# Nanobody mutations against Natterin-3

The target was Natterin-3 from Termitoidae, possibly a single domain of it.

Target sequence: MSGACWVGAAYGSVPEGAVHAGYDKDGGRLFVGRTFYESDIMPAKIVPNQGTAYVSYDGQEHPVMHYEVLCNVESLWKTARDGRVPPNALHVGCTKIGERLYVGRVSHDGTLTPGKVHPSHRVCYIPYDGLEIPFKEYEVLVTK

Starting nanobody, numbered sequentially along the chain: EVQLVESGGGLVQAGGSLRLSCVASGITIANDVVAWYRQPPGNERDWVATIFSGVPYYADSVKGRFTVSRDNAKNTLYLQMNSLEPEDTATYYCWDLDAGIWGQGTLVTVSS

Predicted starting complex, target first:
Amino acid sequence: MSGACWVGAAYGSVPEGAVHAGYDKDGGRLFVGRTFYESDIMPAKIVPNQGTAYVSYDGQEHPVMHYEVLCNVESLWKTARDGRVPPNALHVGCTKIGERLYVGRVSHDGTLTPGKVHPSHRVCYIPYDGLEIPFKEYEVLVTK
Amino acid sequence: EVQLVESGGGLVQAGGSLRLSCVASGITIANDVVAWYRQPPGNERDWVATIFSGVPYYADSVKGRFTVSRDNAKNTLYLQMNSLEPEDTATYYCWDLDAGIWGQGTLVTVSS
């Protein structure tokens, strides 16, 4: 069974083969990451142009300097809503009680920003402009 | 067949030690995010420890007493539990995030 390849990286770096998730306001590319944060393993927005990555947690956007980068998989995105994910959604993380977290992304404020789908909260959260912003409609990263 | 099998649980007196093992078969855990969770009797499952990107992380309640480690040659995840307290009584589960699978659990009972 083929699976995602996760490569450790830091300070905004991404290795060859990193999966593109979208773009920032300046046109800079954004990438899919994950990191340990506050007892969760969660999706991260990697921002090479800023030399950092971000997670959303407890209403806020938080910088994280160390993370793993998703590499060498075909990215395919499916629309979803209300915390739902398709059966082939790539599960990327978990909460401290073991609930799975998934990679989502949202078109927002001229960006296409990756975030975390939190099924029990029925939203996808994105880290954006200092905030953790919930969206009921989003795309989910899936595997073929 | 892909599975995780925990062992090493049992009855131990407070202050004692146990080492739990989780042997993976059908998958290789060397580069996966792996973790231990526990479920106390009558309570929700709760996070204990994780190895993420080679770095161990611990719940506050077990820091300094428990050590998670992985032996890649044996495809095995370990949890060394020292200075056990009655509150550590639980079924302990091994979890591989990337494979999406749980073990069946091993019961640890700490008597006072």

All structures and binding outcomes here were computed, and none was checked by experiment.

## 1. Phe52Ala

Phe52Ala ranked far lower than the starting design. In CDR2, the phenyl ring had rested against the target's Arg34, Thr35, Phe36, Ile41 and Glu68, and without it the mutant could not be placed reliably. A methyl group presumably covered too little of that broad patch.

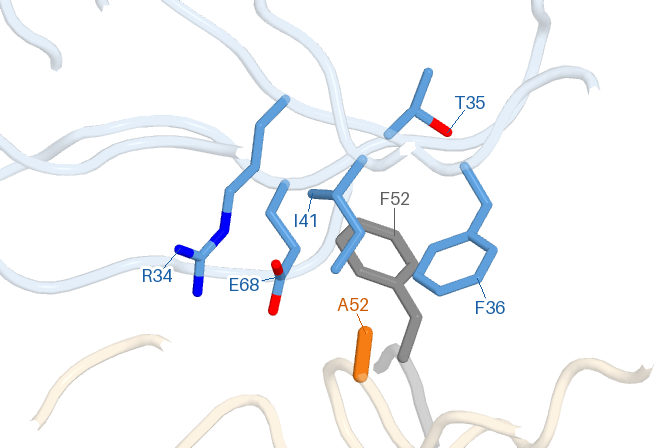
Phe52Ala beside target Arg34, Thr35, Phe36, Ile41 and Glu68, with the old side chain gray, the new one orange and target residues blue. In every panel, a dashed line is a polar contact in that particular model; the text counts only contacts that most of the models share.

## 2. Gly100Ser

Gly100Ser left the ranking about level. This CDR3 position traded a backbone hydrogen bond to target Arg100 for a hydrogen bond to target His91, apparently an even exchange. The starting design remained the current lead.

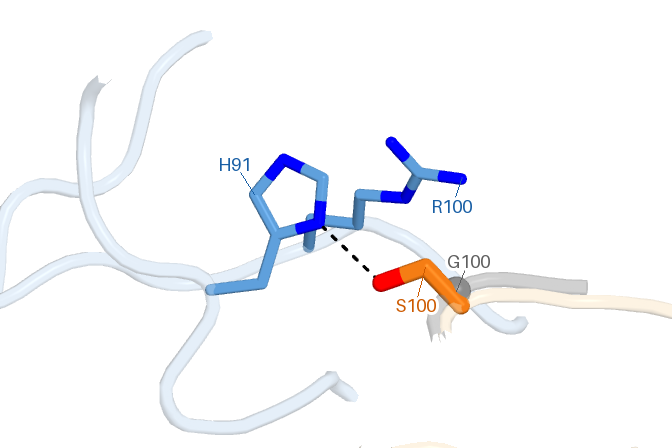
Gly100Ser near target His91 and Arg100.

## 3. Ser53Asn + Gly100Ser

Ser53Asn + Gly100Ser came out behind in the prediction. CDR2's Ser53 had hydrogen-bonded to target Glu68, but the mutant's docking was too uncertain to show what replaced that bond. Since Gly100Ser had been neutral alone, Asn53 was the likelier cause.

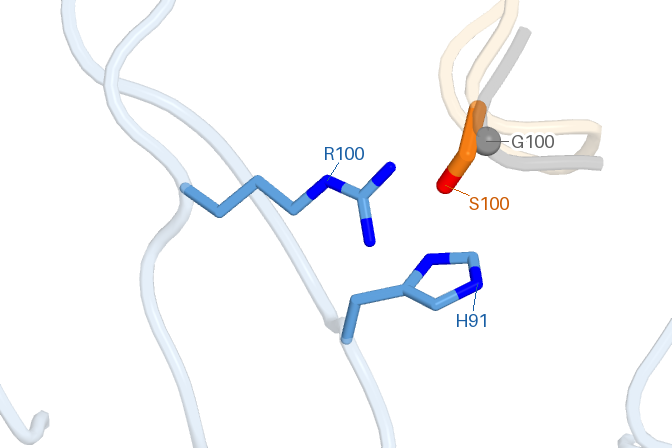
Gly100Ser with target His91 and Arg100.

## 4. Val33Arg

Val33Arg was predicted to diminish binding sharply. The CDR1 valine had touched target Ile41, and the mutant found no dependable binding position. A long, charged side chain probably suited that hydrophobic contact poorly, especially with the target's positive Arg34 nearby.

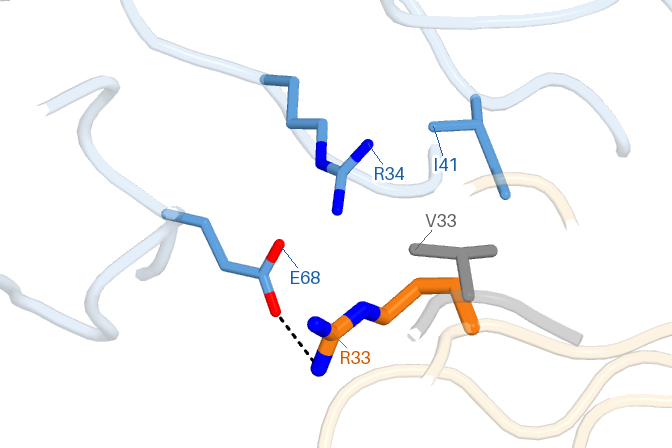
Val33Arg near target Arg34, Ile41 and Glu68.

## 5. Thr50Val + Phe52Val + Ser53Gly + Tyr57His

Thr50Val + Phe52Val + Ser53Gly + Tyr57His ranked far worse, with no trustworthy complex. Within CDR2, Thr50 had only grazed target Ile41, but the other mutations removed the Phe52 ring, Ser53's bond to target Glu68 and the tyrosine lying against target Phe36. Shrinking residue 52 may have been enough, though no mutation was isolated here.

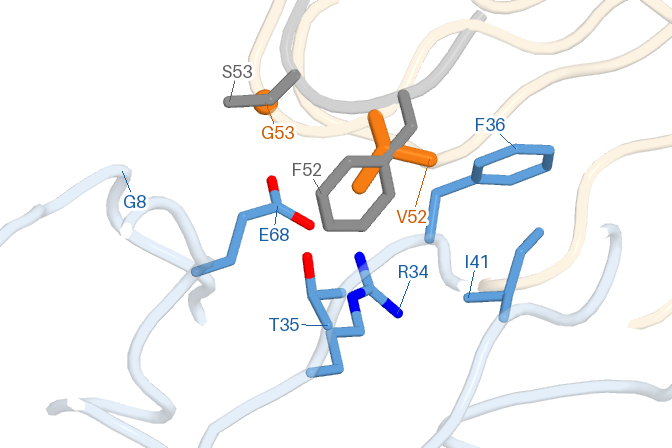
Phe52Val and Ser53Gly among target Gly8, Arg34, Thr35, Phe36, Ile41 and Glu68.

## 6. Thr50Tyr + Gly100Ser

Thr50Tyr + Gly100Ser was predicted to boost binding greatly and became the current lead. Where threonine had hardly reached target Ile41, tyrosine nestled against the target's Phe36, Ser39, Asp40, Ile41 and Cys94 and hydrogen-bonded to the Ser39 backbone. Ser100 touched target His91 and bonded to target Arg100. In the framework, Glu44 gained contact with target Ile97, and Asp46 formed a salt bridge with target Lys96.

Given the neutral result for Gly100Ser alone, Tyr50 probably supplied the gain, its ring filling underused space and its hydroxyl reaching a polar partner.

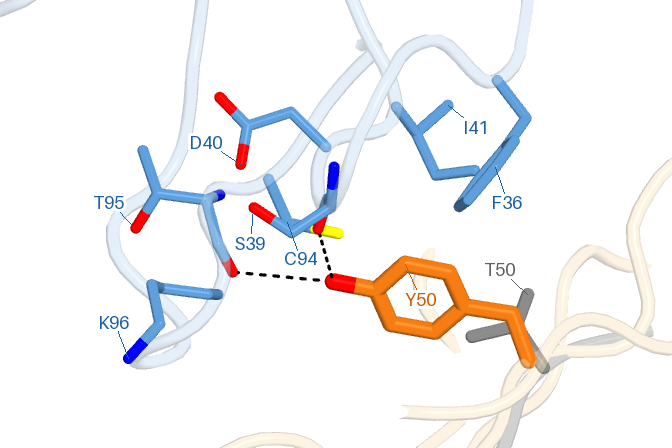
Thr50Tyr among target Phe36, Ser39, Asp40, Ile41, Cys94, Thr95 and Lys96.

## 7. Ser53Asn

Ser53Asn ranked lower than the current lead. Asparagine still touched target Glu68 but lacked serine's hydrogen bond, and the binder's Glu44 lost contact with target Ile97. The shorter hydroxyl side chain seemed better placed to meet the carboxylate.

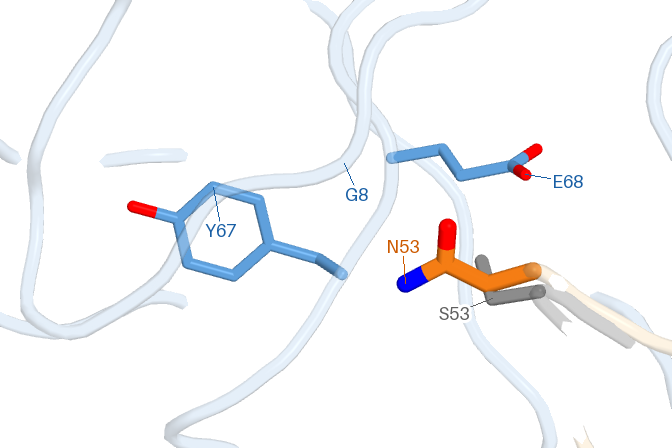
Ser53Asn near target Gly8, Tyr67 and Glu68.

## 8. Ser53Asn + Ala99His

Ser53Asn + Ala99His also ranked worse. The hydrogen bond to target Glu68 again gave way to simple contact, while CDR3 residue 99 had no consistent target partner as alanine or histidine. Nothing suggested that histidine made up for the lost bond.

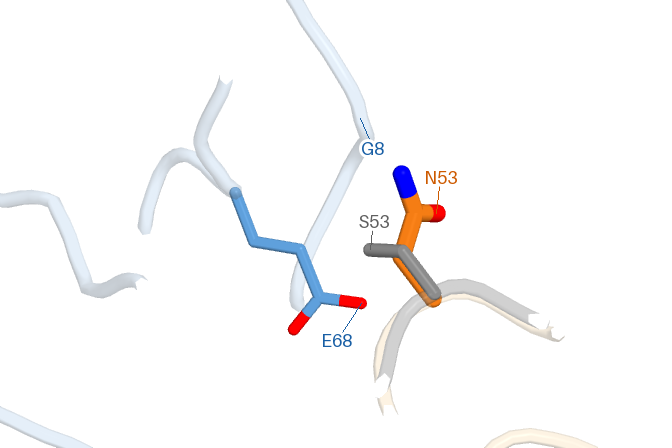
Ser53Asn beside target Gly8 and Glu68.

## 9. Tyr50Trp + Phe52Asp + Ser53Asp + Tyr57Ser

With Tyr50Trp + Phe52Asp + Ser53Asp + Tyr57Ser, the design fell far behind in the prediction, and its placement was unresolved. The mutations removed Tyr50's bonding hydroxyl, stripped the rings from positions 52 and 57, and introduced negative charges where the binder had met target Glu68. Lost packing and repulsion were both plausible, but could not be separated.

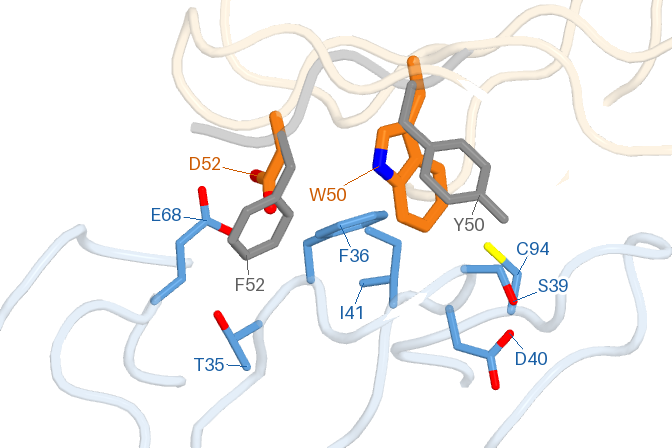
Tyr50Trp and Phe52Asp, laid onto the earlier design's pose, with target Thr35, Phe36, Ser39, Asp40, Ile41, Glu68 and Cys94.

## 10. Ser53Asn + Leu97Phe

Ser53Asn + Leu97Phe ranked far lower and yielded no convincing complex. CDR3's Leu97 had fitted against the target's Ile41, Val92, Gly93 and Cys94. The drop exceeded that of Ser53Asn alone, suggesting that a larger, rigid ring did not fit the leucine's space.

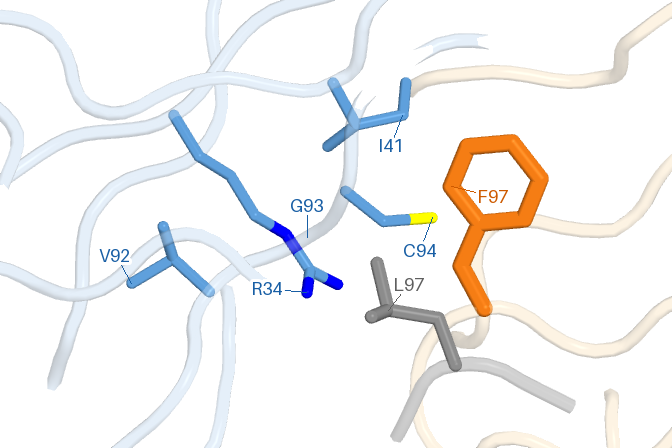
Leu97Phe against target Arg34, Ile41, Val92, Gly93 and Cys94.

## 11. Ala30Ser + Ser53Asn + Val55Lys + Trp95Tyr

Ala30Ser + Ser53Asn + Val55Lys + Trp95Tyr came out ahead in the prediction, and all four mutations entered the current lead. Residues 30 in CDR1 and 55 in CDR2 had no lasting target contact before or after. In CDR3, Tyr95 touched target Cys94 as tryptophan had. Asn53 again gave up the bond to target Glu68, and Ser100 lost its bond to target Arg100.

These contacts did not explain the gain, and no single mutation could be credited. Whatever Asn53 cost, the combination outweighed it.

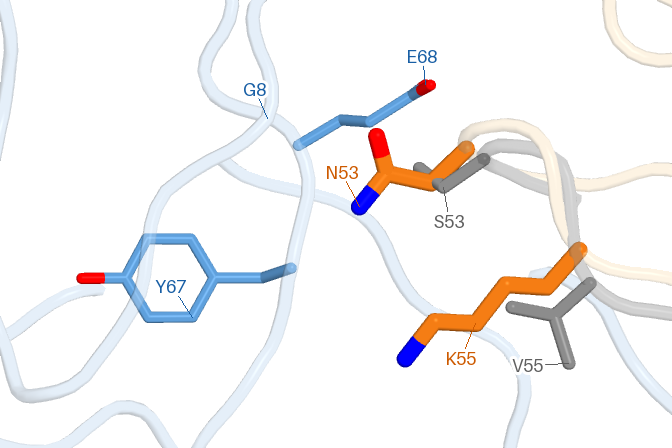
Ser53Asn and Val55Lys near target Gly8, Tyr67 and Glu68.

## 12. Pro56Asn

Pro56Asn ranked higher and was carried forward. Neither side chain at this CDR2 position engaged the target consistently, but the binder's Phe52 regained contact with target Phe36. Removing proline's backbone constraint may have let the loop settle more closely.

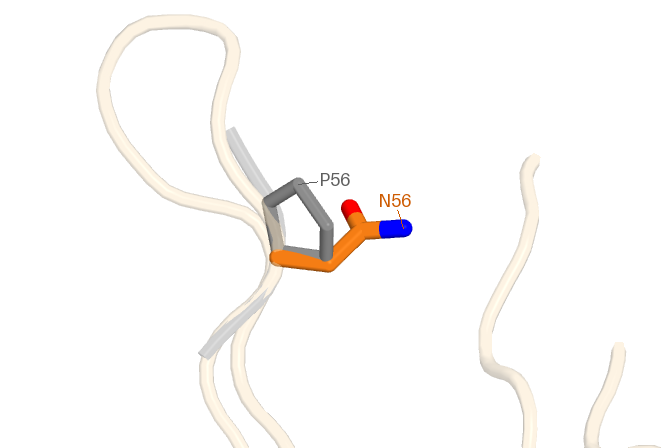
Pro56Asn, with no target residue close enough to be drawn.

## 13. Tyr50Trp + Phe52Tyr + Asp98Val + Ser100Asn

Tyr50Trp + Phe52Tyr + Asp98Val + Ser100Asn was predicted to diminish binding greatly, and no reliable arrangement emerged. Both central CDR2 rings grew, valine could not keep CDR3 Asp98's salt bridge to target Arg34, and the serine bonded to target His91 was replaced. Any of these could have contributed, so simply keeping the rings aromatic was no safeguard.

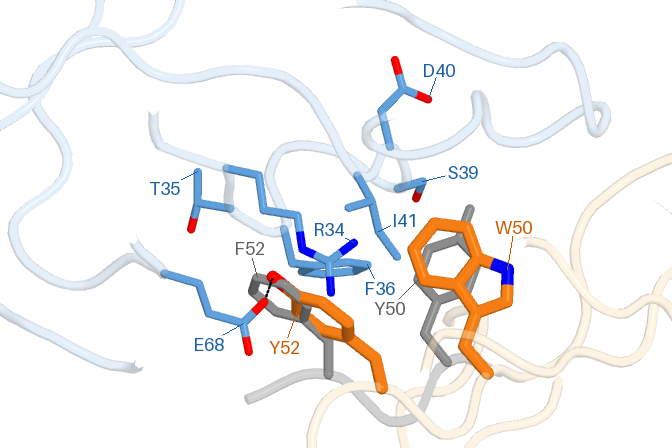
Tyr50Trp and Phe52Tyr among target Arg34, Thr35, Phe36, Ser39, Asp40, Ile41 and Glu68.

## 14. Thr28Ser + Tyr50Thr + Tyr95Trp + Ser100Asp

Thr28Ser + Tyr50Thr + Tyr95Trp + Ser100Asp ranked far worse. Residue 28 in CDR1 stayed out of steady contact, and Thr50 merely brushed target Ile41. Trp95 now reached the target's His91, Gly98 and Arg100 as well as Cys94, and Asp100 formed a salt bridge with target Arg100. The binder's Val33 and Asp46 also regained target Ile41 and Lys96, respectively. These additions apparently could not replace Tyr50's packing and backbone bond.

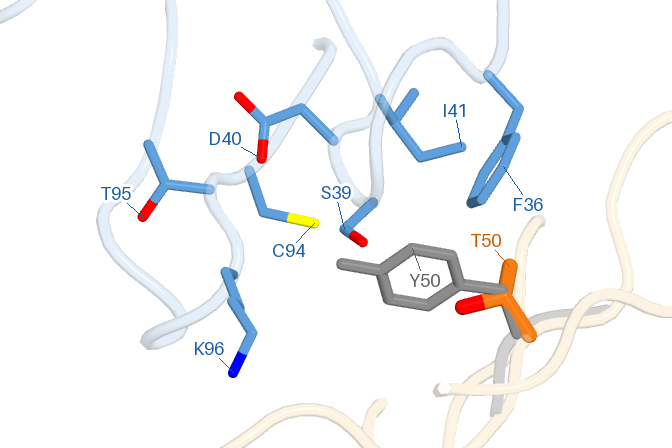
Tyr50Thr beside target Phe36, Ser39, Asp40, Ile41, Cys94, Thr95 and Lys96.

## 15. Tyr50Thr + Ser100Asn

Tyr50Thr + Ser100Asn likewise came out far behind in the prediction. Threonine again left the tyrosine's site mostly empty, while Asn100 touched target His91 and Arg100 without serine's hydrogen bond. The same Val33 and Asp46 contacts returned. As the mutation shared with the previous mutant, Tyr50Thr was the probable cause.

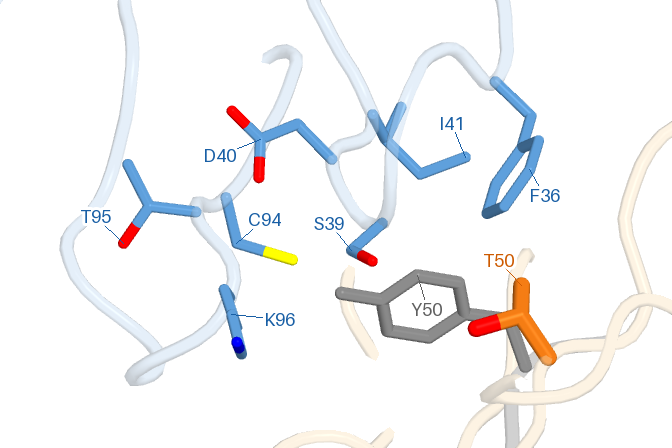
Tyr50Thr with target Phe36, Ser39, Asp40, Ile41, Cys94, Thr95 and Lys96.

## 16. Tyr50Phe + Leu97Ile

Tyr50Phe + Leu97Ile ranked much lower. Phe50 kept the target's Phe36, Ile41 and Cys94 but lost Ser39, including the backbone bond. Isoleucine at 97 retained target Gly93 and Cys94 but no longer met Ile41 or Val92. The binder's Glu44 lost its contact, while Asp46 and Ser100 regained bonds to target Lys96 and Arg100. The missing hydroxyl, the altered branching or both could have explained the fall.

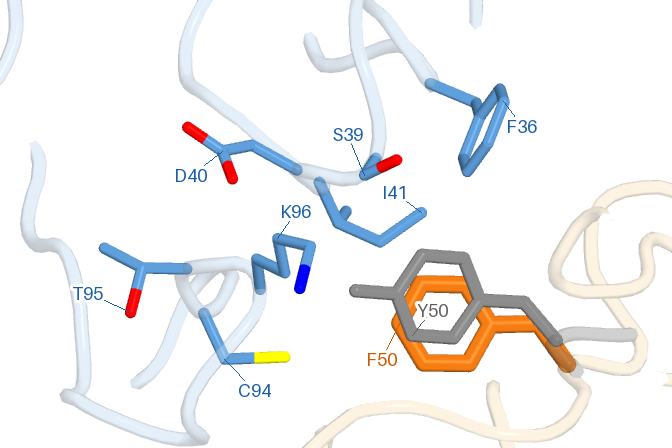
Tyr50Phe near target Phe36, Ser39, Asp40, Ile41, Cys94, Thr95 and Lys96.

## 17. Phe52Met + Asn53Asp

For Phe52Met + Asn53Asp, predicted binding diminished steeply. Neither new residue held a target contact, and the binder's Glu44, Tyr50 and Leu97 lost target Ile97, Ser39 and Val92, respectively. Flexible methionine may have been a poor substitute for a flat ring, and aspartate may have been repelled by target Glu68.

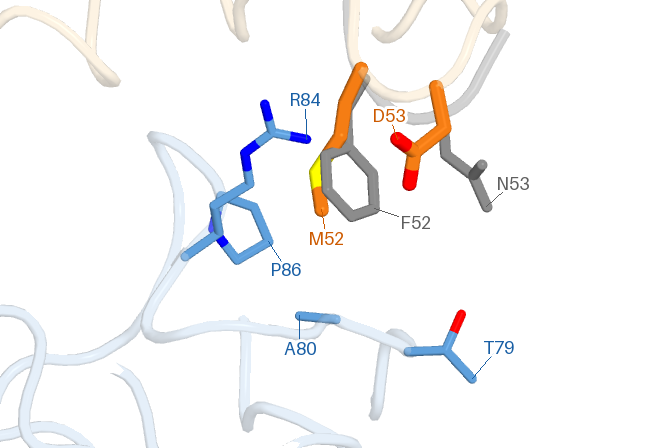
Phe52Met and Asn53Asp, with the old binder laid onto the new pose, near target Thr79, Ala80, Arg84 and Pro86.

## 18. Tyr95Phe + Leu97Glu

Tyr95Phe + Leu97Glu ranked far worse. Phe95 only skimmed target Cys94 and Arg100. Glu97 hydrogen-bonded to target His91 and touched Gly93, but abandoned Ile41, Val92 and Cys94. The binder's Ser100 switched its bond from target His91 to Arg100, and Val33 regained target Ile41. Trading hydrophobic packing for a charge probably hurt, although Phe95 may have shared the blame.

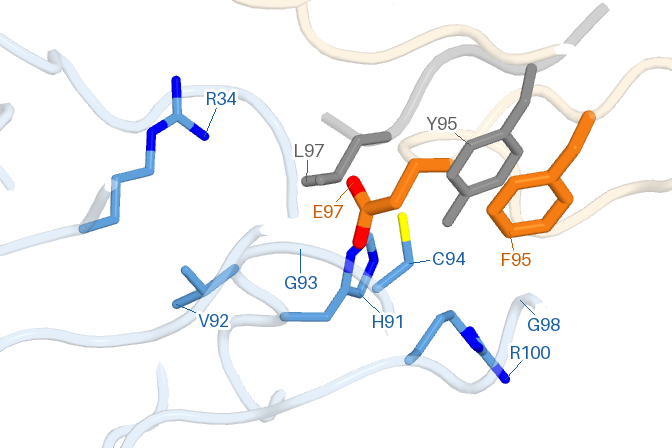
Leu97Glu and Tyr95Phe among target Arg34, His91, Val92, Gly93, Cys94, Gly98 and Arg100.

## The final design and what the target wants

The best design was mutant 12, carrying Ala30Ser + Thr50Tyr + Ser53Asn + Val55Lys + Pro56Asn + Trp95Tyr + Gly100Ser. It ranked far higher than the start, with a confidently predicted interface.

Final sequence: EVQLVESGGGLVQAGGSLRLSCVASGITISNDVVAWYRQPPGNERDWVAYIFNGKNYYADSVKGRFTVSRDNAKNTLYLQMNSLEPEDTATYYCYDLDASIWGQGTLVTVSS

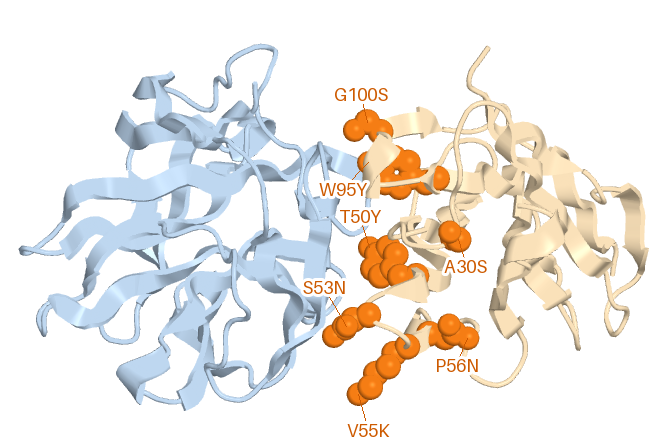
The final complex, with the target pale blue, the binder pale orange and side chains that differ from the start as orange spheres.

The predictions favored close coverage of the target surface around Phe36, Ile41 and Cys94. On the binder, that meant tyrosine at 50, with a ring for packing and a hydroxyl for the target's Ser39 backbone, phenylalanine at 52 and leucine at 97. Every mutant that replaced one of these ranked far lower, though most carried other mutations too.

Around that core, the binder's Tyr57 met target Phe36, Tyr95 met Cys94, Asp98 paired with Arg34, and Ser100 bonded to His91. Framework residues Tyr37, Arg45 and Trp47 hydrogen-bonded to the target backbone from Thr95 to Ile97, although they were never varied. Serine at 53 did better than asparagine in a direct comparison, while asparagine at 56 did better than proline, seemingly through an indirect effect.

The predictions argued against shrinking residue 50 or 52 and against arginine at 33. Less directly, they disfavored a bulky or charged residue at 97 and acidic residues facing target Glu68. Extra salt bridges at the rim did not compensate when the central packing was lost.